# Side-chain swaps in a minibinder against a thioredoxin-like protein

The target is a thioredoxin-like fold domain-containing protein from a Chloroflexota bacterium.

Target sequence: MIQIKILSYKSPQRYAVRRTLTAAQNELQKTCPAMAVEVSEVKQLSEMLTYTPVVILPSLVINEKLVCIGRFPRKDEVITWLQEAMTRQD

Starting binder sequence: GKIAFEEMIEDFALQAKEYLKKNRGNEDLSAEKLAQYFKRLIRGFNKIMKKQYSEKARKRFKRIVLKEFLKLVKEIVPGIDVEELEKEINQ

Here is the predicted structure of the unmutated complex.
């Protein structure tokens, strides 16, 4: 199970990131049907600070690794990160 | 997607405010420690902003968030000498 956490207290940022994550998952599901992903949102600044000492939003955490800081991820980046995460679980 | 300049100001200010509220009862809090904290935040933001914003814009960002930080310190931690703090930050 790949754990994805979206760090932002701003609803528009979370929706935009989630749309990109969904698009990447849908594309990868075609070739990796066994891929399992859980997406959650971190909305509290105090909890965000457990992942990074300087919070710049939006940010993205995949399997406890901060992969994207202070910007919106691209679909191609998410695909790469998910593929890497699947390789490490094997 | 580019994060708006104003949103970065808000993000800086909010986490600075959280830090001040959490630490305002700490007897060891000082102008020097607050200056170190501010410098850590500005280094982090500058690192991200260098990718999207000119040096002129980043200098303007620092001026704005410094003014806001000093205001927050005066409001939340009134025992701190804000003039000393500003001098420590500008060293």
């Amino acid at each position: 199970m790949i754990q994805i956490k979206i760090l932002s207290y701003k609803s528009p940022q979370r929706y935009a990131v989630r749309r990109t994550l969904t698009a990447a998952q849908n594309e990868l599901q075609k070739t990796c049907p066994a891929m399992a992903v859980e997406v959650s949102e971190v909305k509290q600044l105090s909890e965000m600070l457990t992942y990074t000492p300087v919070v710049i939003l939006p940010s993205l955490v995949i399997n406890e690794k901060l992969v994207c800081i202070g910007r919106f991820p691209r679909k191609d980046e998410v695909i790469t990160w998910l593929q890497e995460a699947m390789t490490r679980q094997d | 997607g580019k994060i708006a300049f104003e949103e970065m100001i808000e993000d800086f200010a909010l986490q600075a405010k959280e830090y001040l509220k959490k630490n305002r009862g700490n007897e060891d809090l000082s102008a020097e420690k607050l200056a170190q904290y501010f410098k850590r935040l500005i280094r982090g933001f500058n690192k991200i902003m260098k990718k999207q914003y000119s040096e002129k814009a980043r200098k303007r960002f620092k001026r704005i968030v410094l003014k806001e930080f000093l205001k927050l310190v005066k409001e939340i931690v009134p025992g701190i000498d804000v003039e000393e703090l500003e001098k420590e930050i500008n060293q």

Every structure and outcome here is a computed prediction, and none rests on a binding measurement.

## Trial 1: Leu41Arg

Leu41, in the binder's second helix, rests against target Val54. What happens with arginine in its place?

Result: The variant is a far poorer predicted binder, so the starting design remains the incumbent, the best design so far. No reliable placement on the target emerges. A charged group is probably ill suited to lying against a nonpolar valine.

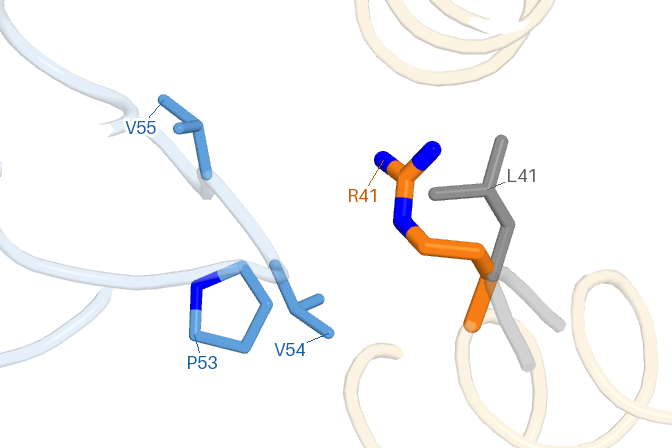
Leu41Arg, with the old side chain in gray, the new one in orange, and target Pro53, Val54 and Val55 in blue. Each close-up shows one of several predicted models, with close polar atoms joined by dashes; the text follows the consensus of the predictions, so the two can differ.

## Trial 2: Ile48Trp

Binder Ile48, also in helix 2, touches target Ile56 and Ile69. How does the much larger tryptophan fare?

Result: The calculation disfavors the swap. Trp48 keeps both partners, reaches target Gly70 and hydrogen-bonds to the Ile69 backbone. Polar contacts appear elsewhere, but binder Ile3 loses its packing against target Pro58, Arg71 and Phe72. The bulky ring may shift the binder, gaining locally at the expense of another patch.

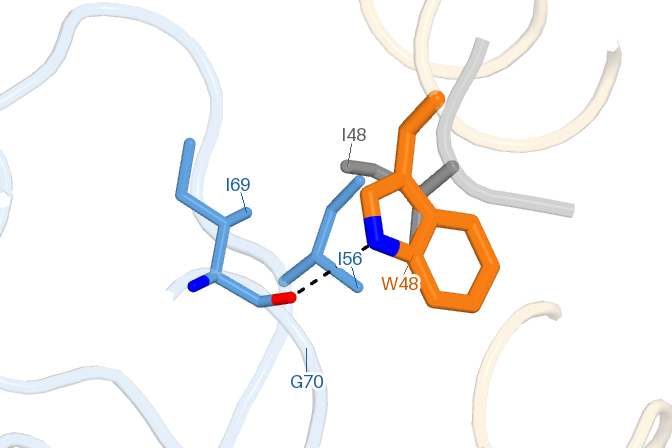
Ile48Trp beside target Ile56, Ile69 and Gly70.

## Trial 3: Phe45Met

The ring of binder Phe45, in helix 2, covers target Val54 and Ile56. What does flexible methionine do here?

Result: This design is predicted to bind more weakly and is set aside. Met45 touches Ile56 but not Val54, although binder Glu7 and Asp11 gain polar contacts. A broad ring seems better able to span both nonpolar residues.

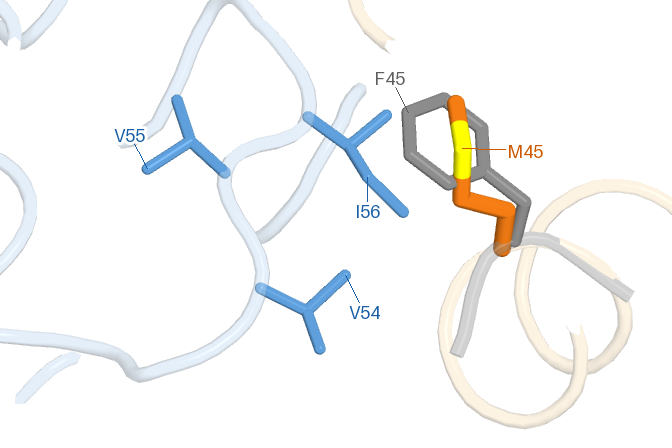
Phe45Met with target Val54, Val55 and Ile56.

## Trial 4: Asp11Ser

In helix 1, binder Asp11 hydrogen-bonds to target Tyr9 and forms a salt bridge with target Lys10. How does small, neutral serine compare?

Result: It is far inferior by the score. Ser11 makes neither interaction and only grazes target Val55 and Ile56. New contacts from binder Glu7, Met8 and Glu10 do not compensate, suggesting that the carboxylate matters at this spot.

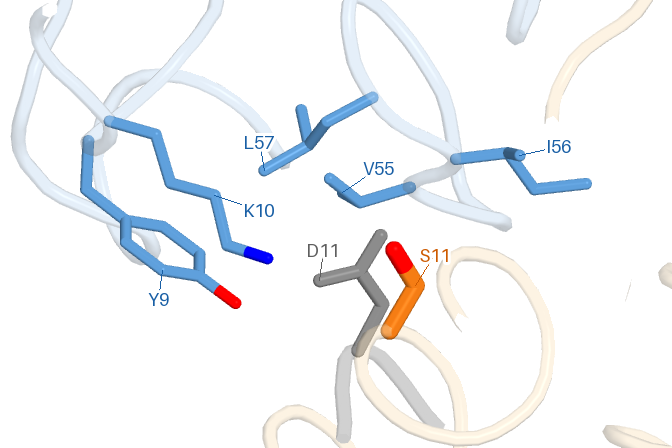
Asp11Ser among target Tyr9, Lys10, Val55, Ile56 and Leu57.

## Trial 5: Asp11Lys

What if binder Asp11, the partner of target Tyr9 and Lys10, becomes positively charged lysine?

Result: The calculation strongly disfavors the swap, and Asp11 stays. The complex cannot be modelled with confidence, but repulsion from target Lys10 and the extra side-chain length are plausible causes.

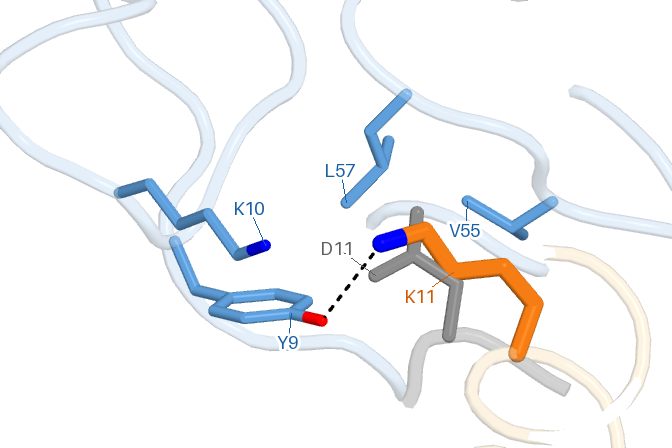
Asp11Lys near target Tyr9, Lys10, Val55 and Leu57.

## Trial 6: Ile3Val

Ile3, in the binder's opening loop, lies against target Pro58, Arg71 and Phe72. What comes of trimming it by one carbon to valine?

Result: The variant is a better predicted binder and becomes the incumbent. Val3 retains only Phe72, while binder Glu10 gains a salt bridge to target Lys10 and binder Asp11 a hydrogen bond to the backbone of target Leu57. The smaller residue may let helix 1 settle more favorably.

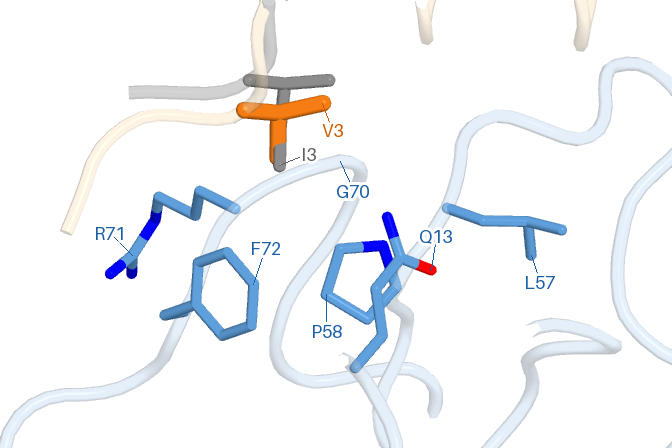
Ile3Val with nearby target residues, including Pro58, Arg71 and Phe72.

## Trial 7: Glu7His

Binder Glu7, in helix 1, only brushes target Lys10 and Gln13. With Val3 carried forward, does histidine make a difference?

Result: Predicted binding is about the same, and the incumbent stands. His7 touches the same pair just as lightly. Binder Asp11 loses its salt bridge to Lys10, which suggests that this particular bridge is dispensable.

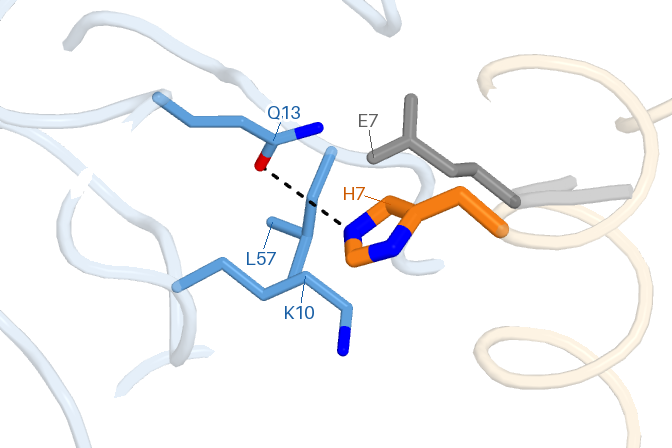
Glu7His beside target Lys10, Gln13 and Leu57.

## Trial 8: Leu14Tyr

Binder Leu14, in helix 1, leans on target Tyr9. How does a tyrosine do in that position?

Result: The design is inferior by the score, so leucine remains. Tyr14 keeps Tyr9 and adds target Leu45, but the salt bridge from binder Glu10 to target Lys10 disappears. The larger ring may disturb the neighboring polar contacts.

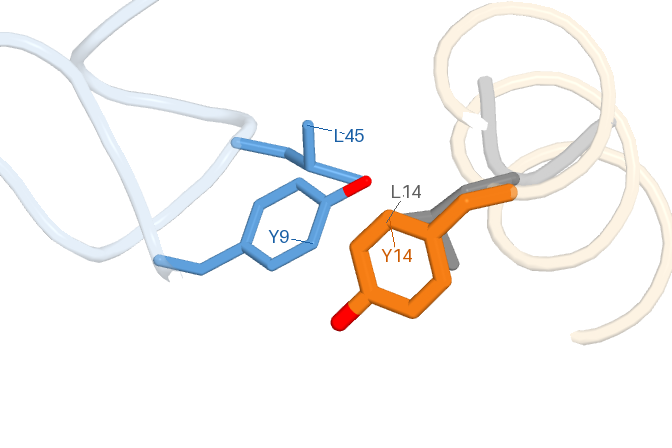
Leu14Tyr with target Tyr9 and Leu45.

## Trial 9: Phe45Met

Binder Phe45 still spans target Val54 and Ile56. What does methionine do now that the binder carries Val3?

Result: The variant is predicted to bind far more weakly than the incumbent. Met45 again holds only Ile56, and this time no contacts appear elsewhere, which may explain the larger penalty.

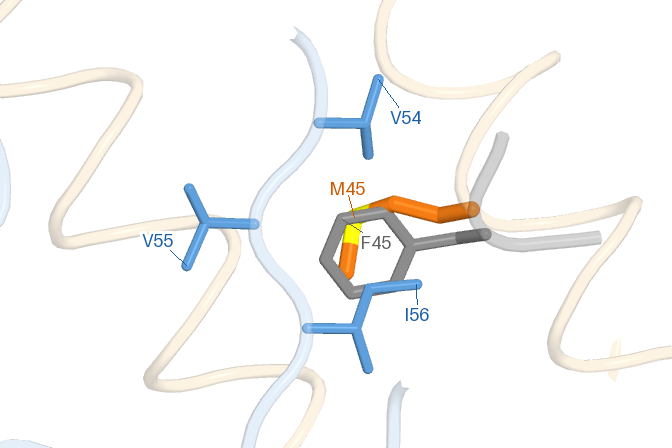
Phe45Met alongside target Val54, Val55 and Ile56.

## Trial 10: Glu7Asp

Binder Glu7 makes only glancing contact with target Lys10 and Gln13. What is the effect of aspartate, with the same charge on a shorter chain?

Result: The calculation favors the swap, and Asp7 joins Val3 in the incumbent. Asp7 sits against Lys10 and forms a salt bridge with it, while binder Asp11 gives up its own. Binder Ile48 also reaches target Gly70. The shorter chain probably holds the charge where the lysine can meet it.

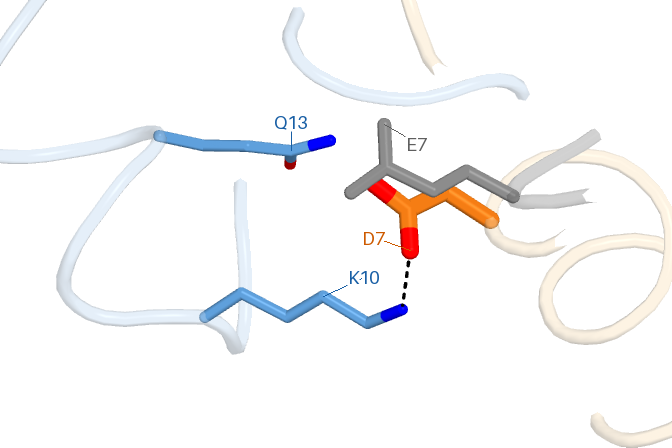
Glu7Asp next to target Lys10 and Gln13.

## Trial 11: Gln15Asn

Binder Gln15, in helix 1, contacts target Leu45 and Val55 and hydrogen-bonds to the Val55 backbone. What follows from shortening it to asparagine?

Result: This is a poorer predicted binder, and glutamine is kept. Asn15 preserves both Val55 interactions but loses Leu45, and binder Phe45 comes off target Val54. Despite gains at binder Asp7, Met8 and Asp11, glutamine's reach appears to give the better fit.

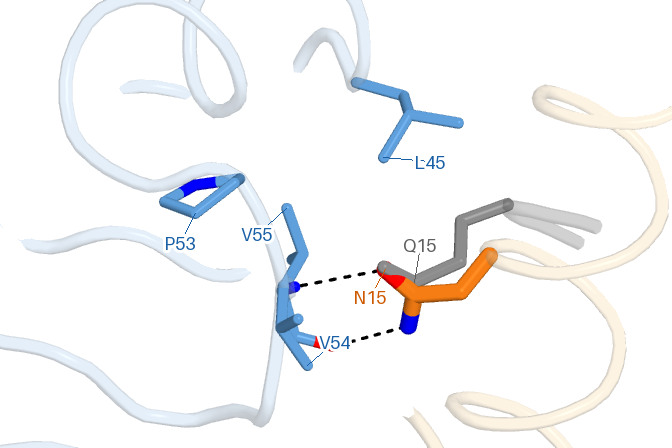
Gln15Asn with target Leu45, Pro53, Val54 and Val55.

## Trial 12: Asp11Ser

Binder Asp11 now touches target Leu57 and hydrogen-bonds to its backbone and to target Tyr9. With binder Asp7 paired to target Lys10, how does serine fare at position 11?

Result: The design is predicted to bind more weakly. Ser11 bonds to Tyr9 through its own backbone but loses Leu57, while binder Met8 and Glu10 gain packing. Asp11 thus seems valuable even without a salt bridge.

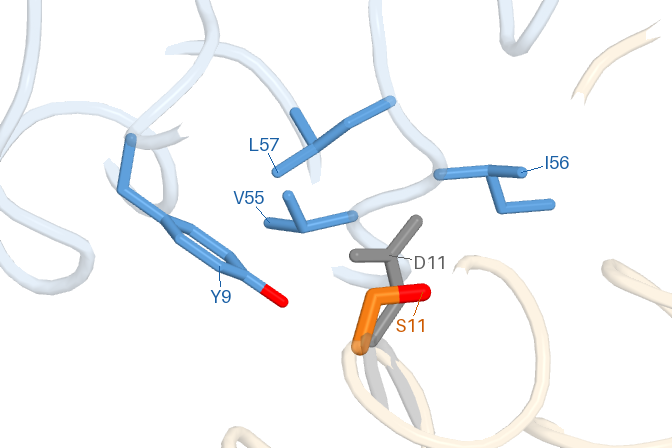
Asp11Ser near target Tyr9, Val55, Ile56 and Leu57.

## Trial 13: Asp11Ala

What happens when binder Asp11, bonded to target Tyr9 and Leu57, gives way to helix-favoring alanine?

Result: The variant is far inferior by the score. Ala11 scarcely reaches Tyr9. Binder Met8 and Arg40 gain contacts, but binder Leu41 leaves target Val54, and binder Ile48 leaves target Ile69 and Gly70. Aspartate's hydrogen bonds may help position both helices.

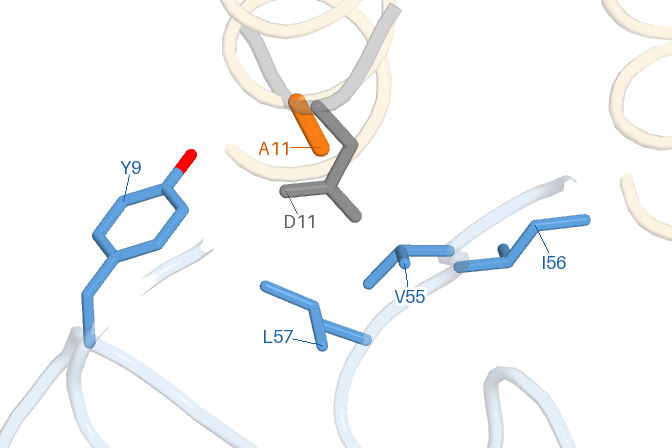
Asp11Ala among target Tyr9, Val55, Ile56 and Leu57.

## Trial 14: Asp11Arg

Arginine offers long reach and several hydrogen-bond donors. How does it do in place of binder Asp11, against target Tyr9 and Leu57?

Result: It makes a much poorer predicted binder, and the incumbent is unchanged. There is no trustworthy bound arrangement to inspect. As with lysine, a long positive side chain probably cannot stand in for a compact hydrogen-bond acceptor.

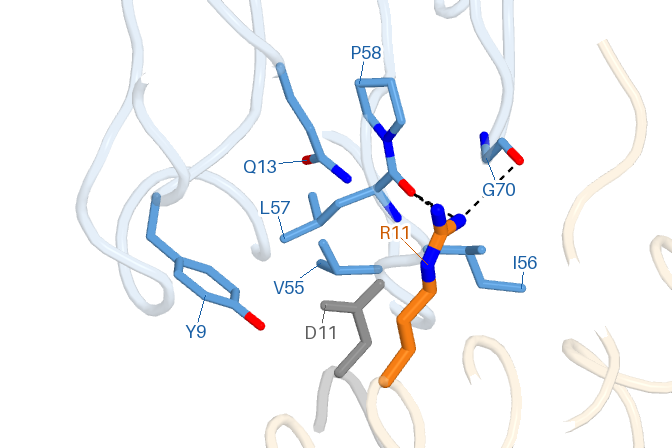
Asp11Arg with surrounding target residues, including Tyr9, Gln13 and Leu57.

## Trial 15: Leu41Ile

Binder Leu41 meets target Val54. Does its isomer isoleucine change anything?

Result: The two designs are about level by the score, and leucine stays. Ile41 makes the same Val54 contact, so nonpolar character seems to count for more here than branching.

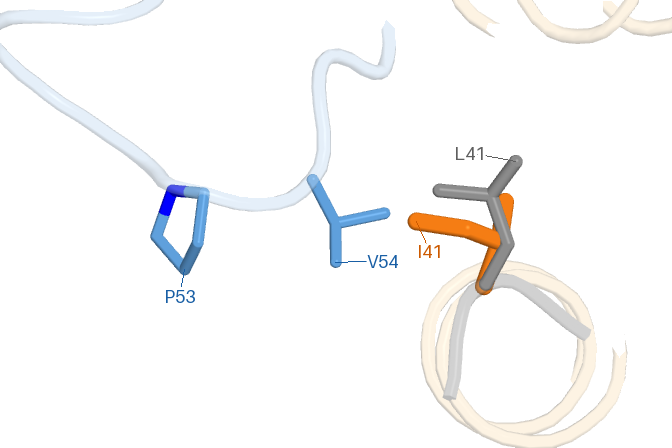
Leu41Ile beside target Pro53 and Val54.

## Trial 16: Glu18His

Binder Glu18, in helix 1, lies against Leu45 in a target helix. What does histidine do there?

Result: The design is predicted to bind more tightly, and His18 enters the incumbent. It touches the same Leu45, so the contacts alone do not explain the gain. A largely neutral ring may suit that nonpolar neighbor better than a carboxylate.

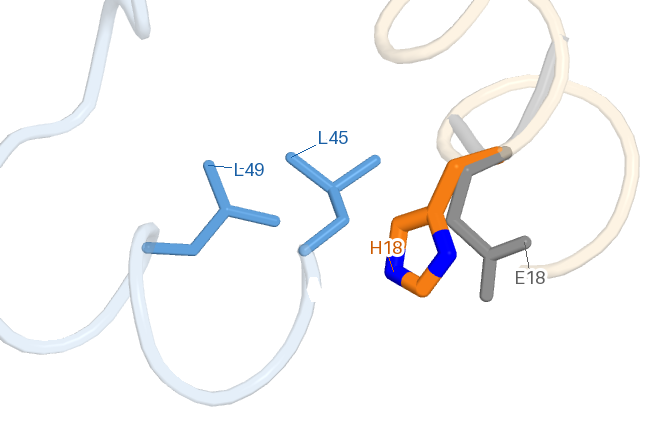
Glu18His with target Leu45 and Leu49.

## Trial 17: Gly44Ala

Binder Gly44, in helix 2, hardly touches target Val54 and Ile56. What is the effect of adding alanine's methyl group?

Result: The calculation shows no real preference, and glycine is retained. Ala44 gains contact with Val54, but the added surface is apparently too small to matter.

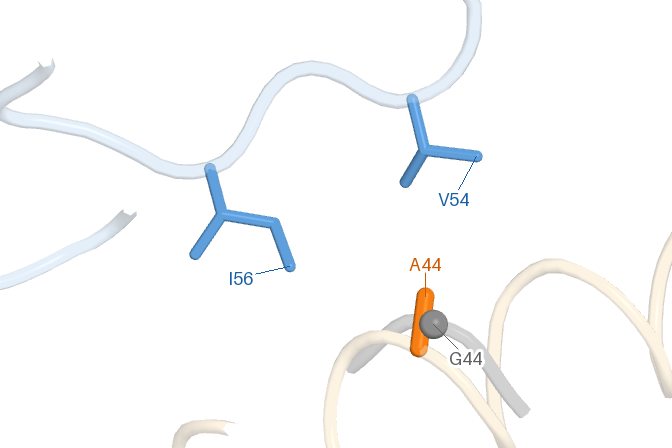
Gly44Ala near target Val54 and Ile56.

## Trial 18: Gln15Asn

Binder Gln15 still contacts target Leu45 and Val55 and bonds to the Val55 backbone. How does asparagine compare with His18 nearby on the binder?

Result: The swap is again disfavored by the calculation. Asn15 keeps Val55 but loses Leu45, and binder Phe45 loses target Val54. New contacts from binder Asp11, Leu14 and His18 do not offset this, and the repeated pattern suggests that side-chain length matters here.

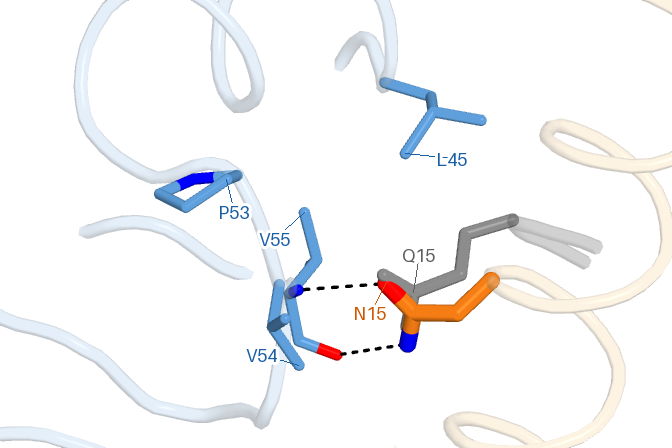
Gln15Asn alongside target Leu45, Pro53, Val54 and Val55.

## The best design and what the target wants

The best design carries Ile3Val, Glu7Asp and Glu18His. It is a far better predicted binder than the starting design, and its interface is modelled with confidence.

Final binder sequence: GKVAFEDMIEDFALQAKHYLKKNRGNEDLSAEKLAQYFKRLIRGFNKIMKKQYSEKARKRFKRIVLKEFLKLVKEIVPGIDVEELEKEINQ

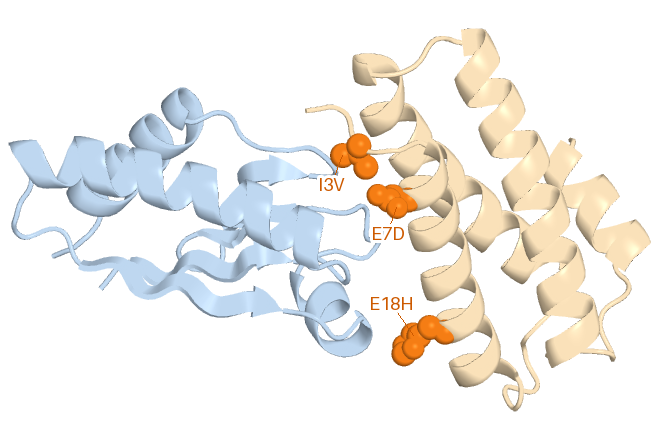
The whole final complex, with the target in pale blue, the binder in pale orange and the swapped side chains Val3, Asp7 and His18 as orange spheres.

On binder helix 1, the predictions favor polar side chains of the proper length. Asp11 bonds to the backbone of target Leu57 and outperforms every replacement tried. Gln15 bonds to the backbone of target Val55 while reaching target Leu45. Binder Asp7 and Glu10 pair with target Lys10. Along the same helix, leucine is preferred to tyrosine at position 14, against target Tyr9, and histidine to glutamate at 18, against target Leu45.

On helix 2, they favor nonpolar cover for target Val54, Ile56 and Ile69: leucine or isoleucine at binder position 41, phenylalanine at 45 and isoleucine at 48. Glycine and alanine serve about equally at 44. In the opening loop, the compact Val3 is favored beside target Arg71 and Phe72.

The predictions argue against positive charge at binder positions 11 and 41, shorter side chains at 11 and 15, methionine at 45, and bulky rings at 14 and 48. Several disfavored swaps add contacts, so each local gain needs weighing against what the rest of the interface loses.